# Side-chain chemistry of a minibinder against an S24 family peptidase

The site on this S24 family peptidase from Paramuribaculum intestinale poses a mixed chemical problem. Its strands display aromatic and aliphatic side chains beside a charged arginine, and the adjoining loops offer a tryptophan and glycine backbone. A binder must cover the nonpolar surface while accommodating the polar groups.

Target: MLKQTSGADGDPSRASKDLDTGSIDRTNPGATRPRIPFTAAAGALSIATNAACDADCERFPVITTFPAYDFTIKIEGDSMAPDYLSGDELACRFVDYPANIKWGEPHILDTRDGVVFKIPYFGGDQIMCRSINPDGPSFLVDCADVLHVASIVGFTRQLQP

Starting binder: NMSEKQEVIDIFLDLFEKLFKLAKAVEGKDEELEKLIEEMKKELEELFERAMKEVKERERRRQ

The two are predicted to dock like this:
């Protein structure tokens, strides 16, 4: 049954629904989230925030037993070992920065110098970034250079080749 | 090849990490102590900013 949406105003959700030309008619079964490459390029997380930019990004089915998340990212390197290992697929949820960042907990930061996965501590106009691995790097990021921030709500790890 | 700047960063990160661990250990157990720890976090932030200004000024003068 085809419905022609008329000019019956008064419900803003109907207006945004009409603007959504999305092809997601199977959202109940098989909703997906984008997979973001772990790259040094600034703004990499904008792929997950802008549907028009994610046309060629991999998409994985939503893991329904995890809390709500916006994207996944496969980490590289061991700077967050032993808690997170190279190859882990992190399920990440954007936070409103700076209001909702949880200082002292692991986050993905999309910075002008690239994407990093570290524990942030507030240092005024800079963020102090710490690795869990004692051999991993620590460094500062200017608050003005942070483009996106995401918290970790879950991850998957392959145990067998 | 640690610089003075990196040494200050590492020391303050150790201090913050331990202070956050203390905050977690007392969470929900003592409201007054939680307040004091939050005050200490703010003072530590201020101290870090001051220390970093001093390190940057010294490096600038030694060029």

All structures and binding outcomes here are computed, and none is measured. Residues numbered above 100 belong to the target, and the rest to the binder, which presents two helices to the site. Each mutant is made from and compared with the parent, the best design up to that point.

## The aromatic residues and the charged edge

The first mutant combines K5->Q, F16->Y and F20->M in helix 1. K5 has no stable target contact, F16 lies against Y121 and M128, and F20 meets W103, G104 and Y121. The mutant is predicted to bind much more weakly. It has no reliable placement on the target. A buried hydroxyl at 16 or the loss of a ring at 20 could be responsible.

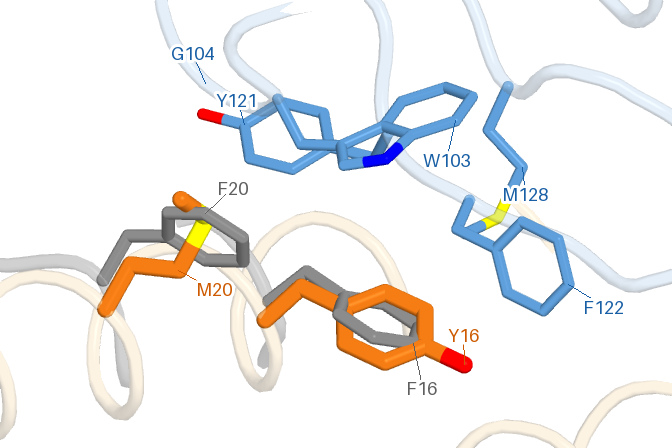
F16->Y and F20->M near target W103, G104, Y121 and M128, with old side chains gray, new ones orange and target residues blue. Only one of the repeated predictions is pictured each time, with dashes for its possible hydrogen bonds; a bond that most other predictions lack is treated as absent in the text.

E17->K and F48->N replace a salt-bridge partner of R130 and a helix 2 ring that contacts G123, M128 and L140. Together they are expected to hurt severely. The binding mode becomes uncertain, and either edit is a plausible cause: lysine brings like charge toward the arginine, and asparagine puts a small polar group on a nonpolar patch.

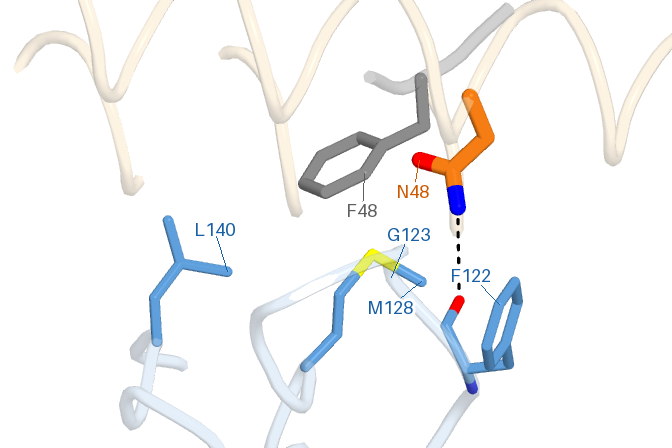
F48->N beside target F122, G123, M128 and L140.

D14->E lengthens the other acid paired with R130 by one methylene. This edit is predicted to weaken binding. E14 keeps the charge but holds no persistent contact with the target, suggesting that the salt bridge depends on aspartate's shorter reach.

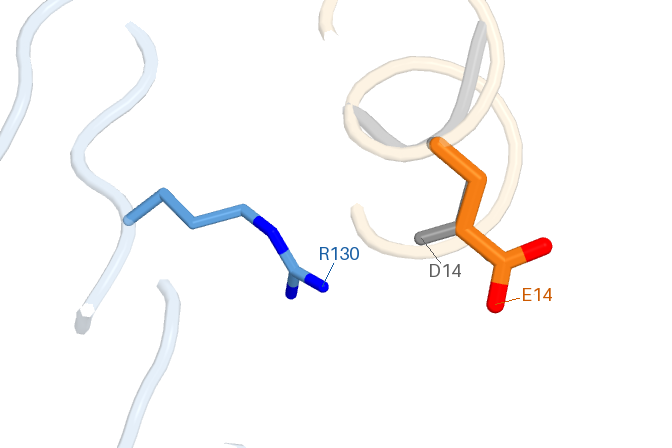
D14->E and target R130.

## The surface around Y121 and F122

F16->L changes the residue resting on Y121 and M128, while K24->R changes one with no lasting contact. The pair is predicted to bind more tightly, and this mutant becomes the parent. L16 retains both neighbors, and R24 grazes G104. Leucine may fit the space more comfortably than a ring, although arginine could also contribute.

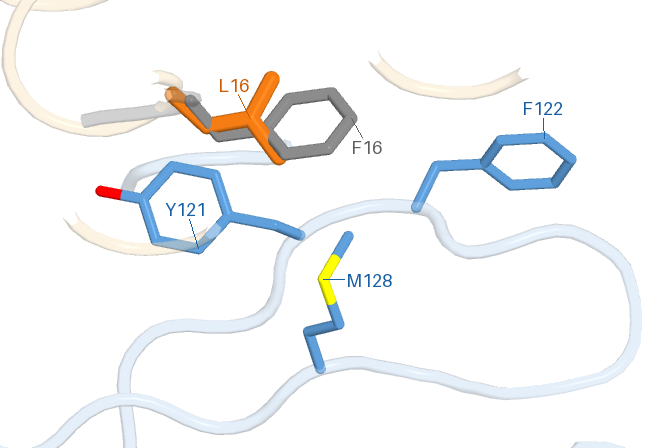
F16->L with target Y121, F122 and M128.

In helix 2, E45->L alters the residue against F122, and F48->L the ring over G123, M128 and L140. These edits are predicted to destabilize the complex greatly. No dependable bound arrangement emerges. Leucine may be too small to replace F48, but an effect at 45 cannot be excluded.

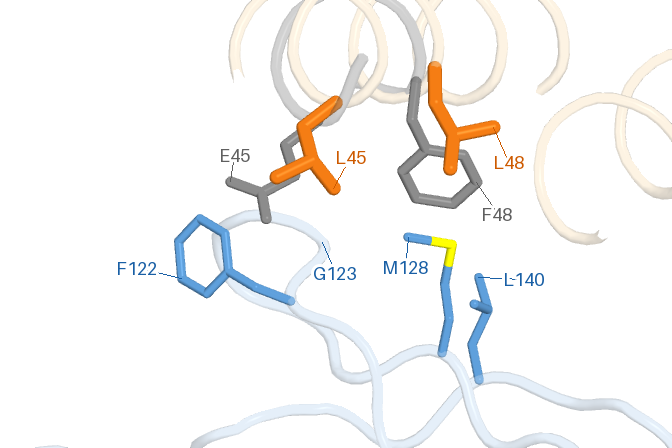
F48->L and E45->L, laid onto the parent's pose, with target F122, G123, M128 and L140.

F20->Y adds a hydroxyl to the ring that touches W103, G104 and Y121. The edit is predicted to be harmless but brings no gain, so the parent stays. Y20 makes the same contacts, apparently because the ring is preserved and there is room for the hydroxyl.

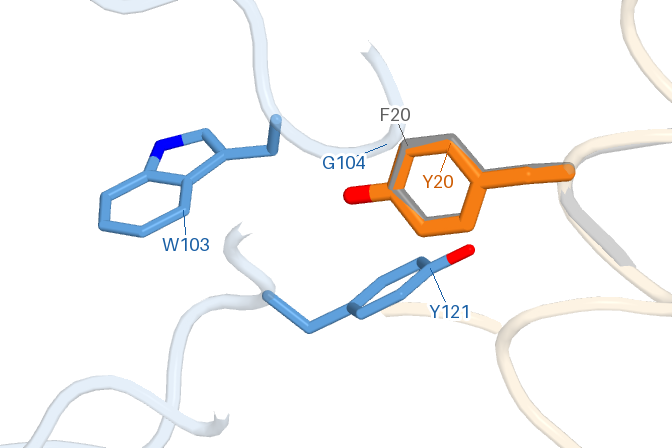
F20->Y with target W103, G104 and Y121.

E17->S, F20->I and E49->S together replace an R130 partner, the ring beside W103, and a helix 2 residue that now lies against G123 and G124. Binding is predicted to weaken sharply. The model cannot place this mutant with confidence. Serine probably cannot replace either glutamate's reach, and isoleucine lacks a flat aromatic face, but their effects are not separable.

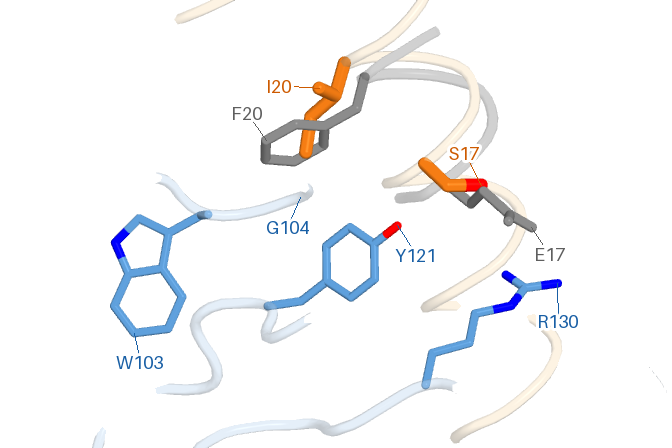
F20->I and E17->S with target W103, G104, Y121 and R130.

Another mutant carries E17->W, F20->S and K56->I. E17 pairs with R130, F20 covers the W103 patch, and K56 only brushes Q126. The combination is predicted to be very harmful. Its position on the target is unresolved, plausibly because it gives up both a charge pair and substantial nonpolar burial.

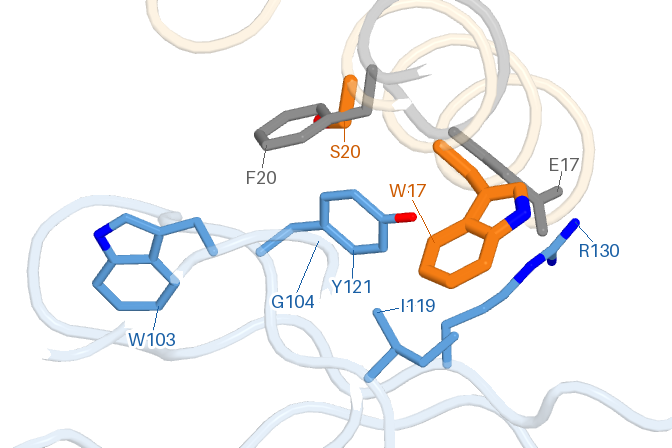
F20->S and E17->W, laid onto the parent's pose, with target W103, G104, I119, Y121 and R130.

L13->I, F20->Y and E45->P affect the leucine spanning Y121, M128 and R130, the ring by W103, and the contact with F122. This mutant is expected to bind more weakly. I13 loses Y121, Y20 loses G104 and E49 loses G123, while P45 touches both F122 and G123 and E17 gains close packing against R130. Since F20->Y is neutral alone, the likelier causes are isoleucine's branching near the backbone or proline's distortion of helix 2.

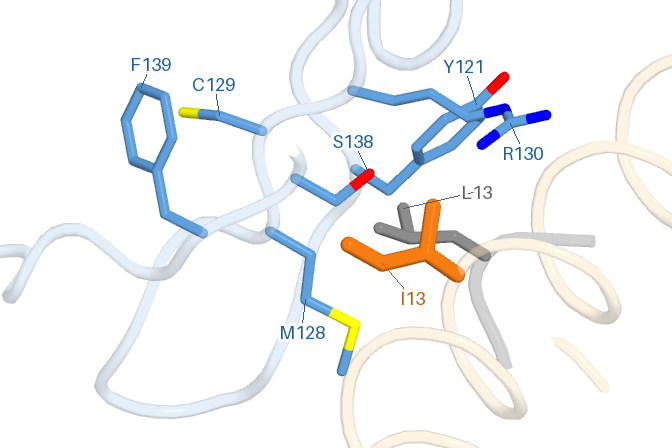
L13->I with target Y121, M128, R130 and neighboring strand residues.

## The glycine loop, helix 1 and the N-terminus

E49->Q turns the acid lying against G123 and G124 into an amide. The edit is predicted to strengthen binding and is carried forward in a new parent. Q49 touches the same glycines, so the contacts do not explain the gain. A neutral group may be less costly to shield from water against this loop.

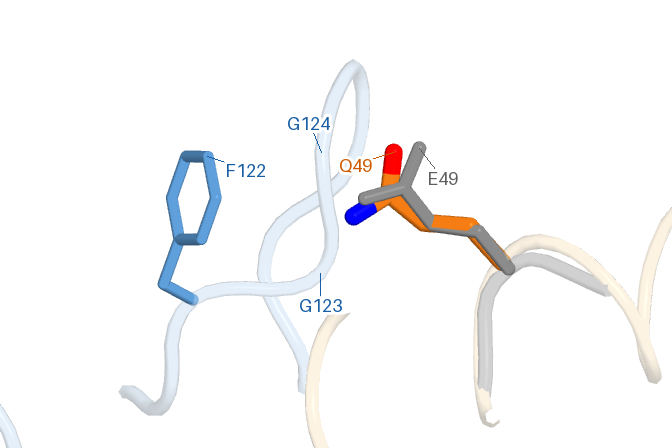
E49->Q with target F122, G123 and G124.

L13->Q, L16->M and E17->F change both leucines on Y121 and M128, along with a salt bridge to R130. The set is expected to hurt badly. No trustworthy complex is obtained. Placing a polar amide in the nonpolar center and a hydrophobic ring at the charged edge probably mismatches both regions.

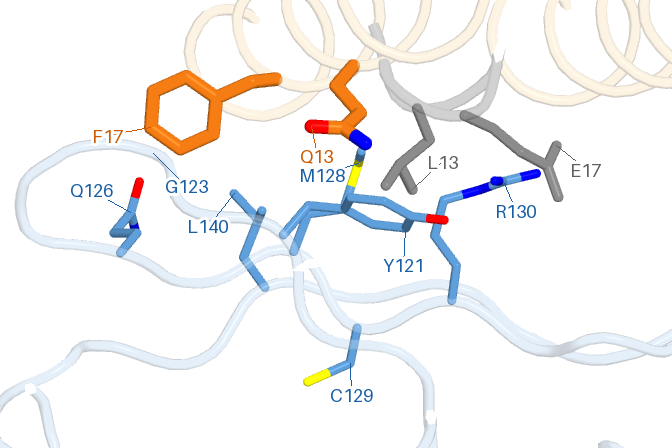
L13->Q and E17->F with target Y121, M128, R130 and L140.

M2->P falls in the N-terminal loop, where methionine has no regular contact with the target. Predicted binding is essentially unchanged, and the parent is retained. P2 also makes no stable contact, consistent with a position outside the interface.

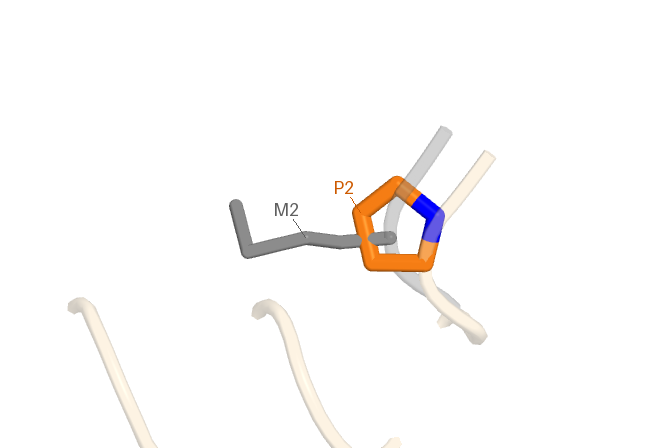
M2->P, with no target residue close enough to be drawn.

L13->F, L16->M and E17->F revisit the leucines over Y121 and M128 and the glutamate at R130. Here the complex is predicted to be strongly destabilized. The binder finds no convincing placement, so a nonpolar residue at 13 does not rescue the other two edits. Phenylalanine may crowd that position, or losing E17 may be enough.

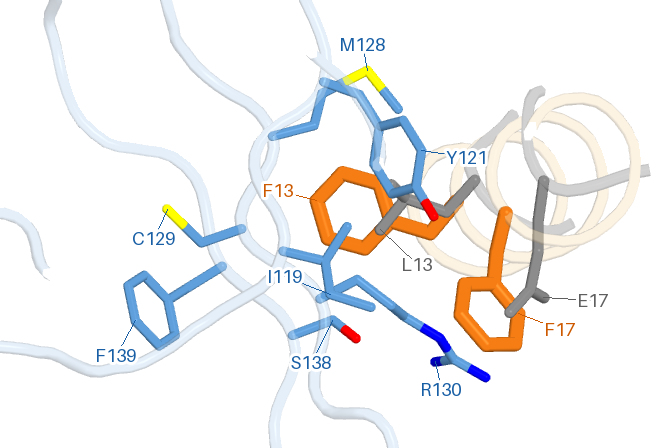
L13->F and E17->F with target Y121, M128, R130 and neighboring residues.

## The M128 and W103 patches

D14->A, F48->L and K56->H replace an R130 partner, the ring on G123, M128 and L140, and a marginal contact with Q126. Much weaker binding is predicted. The bound geometry is undetermined. Alanine cannot form the salt bridge, and leucine may again leave the M128 patch underfilled.

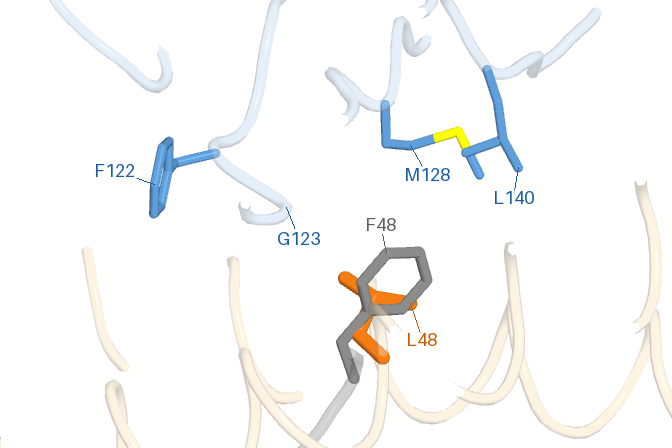
F48->L with target F122, G123, M128 and L140.

F20->Y is tried alone in the parent carrying Q49, where F20 still meets W103, G104 and Y121. It is again predicted to be harmless, with no advantage, and is not kept. The contacts persist, suggesting that either ring suits this patch.

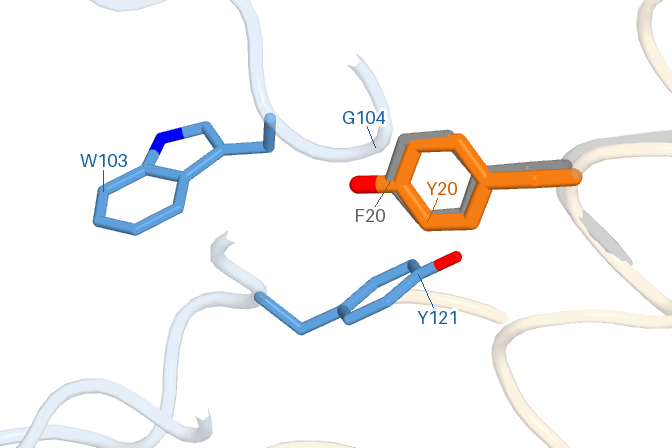
F20->Y beside target W103, G104 and Y121.

E7->I and K18->E, at helix 1 positions without stable target contacts, accompany F20->Y at the W103 patch. This combination is expected to help and becomes the parent. Y20 keeps the contacts of F20, I7 and E18 remain off the interface, and the unchanged I9 gains contact with S138. Because tyrosine alone is neutral, the benefit probably involves the other edits, perhaps through helix positioning or overall charge. The contacts leave the cause unsettled.

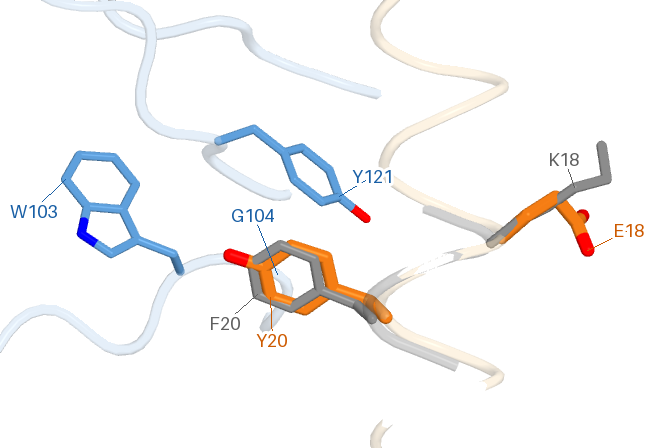
F20->Y and K18->E with target W103, G104 and Y121.

## The resulting interface

The best design carries E7->I, F16->L, K18->E, F20->Y, K24->R and E49->Q. It is predicted to bind far more tightly than the starting binder, with a confidently modelled interface.

Final binder: NMSEKQIVIDIFLDLLEELYKLARAVEGKDEELEKLIEEMKKELEELFQRAMKEVKERERRRQ

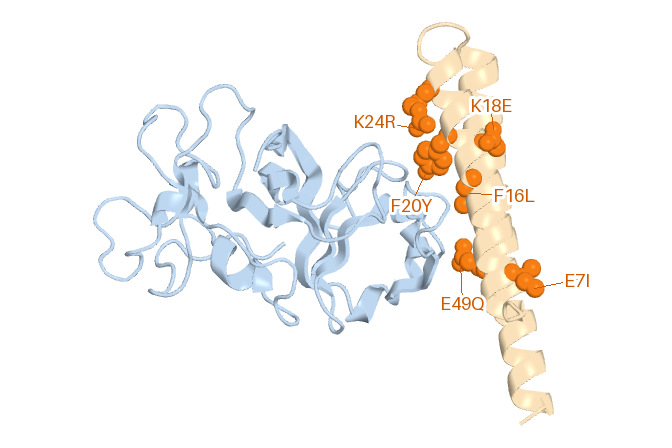
The final complex, with the target pale blue, the binder pale orange and side chains that differ from the start as orange spheres.

## What the target asks of a binder

The predictions favor a nonpolar center, with L13 and L16 on Y121 and M128, phenylalanine or tyrosine at 20 by W103, and F48 over G123, M128 and L140. At the edges, they favor D14 and E17 paired with R130, and neutral Q49 against the glycine loop. E45 rests on F122. Q6 hydrogen-bonds to the S138 backbone, and I9 and M52 cover L140, although these three positions are never varied.

The clearest edit to avoid is lengthening D14, which is predicted to weaken binding on its own. The predictions also disfavor replacing L13, E17 or F48, losing the ring at 20, and placing proline within helix 2, but those warnings rest on mutants with several edits at once.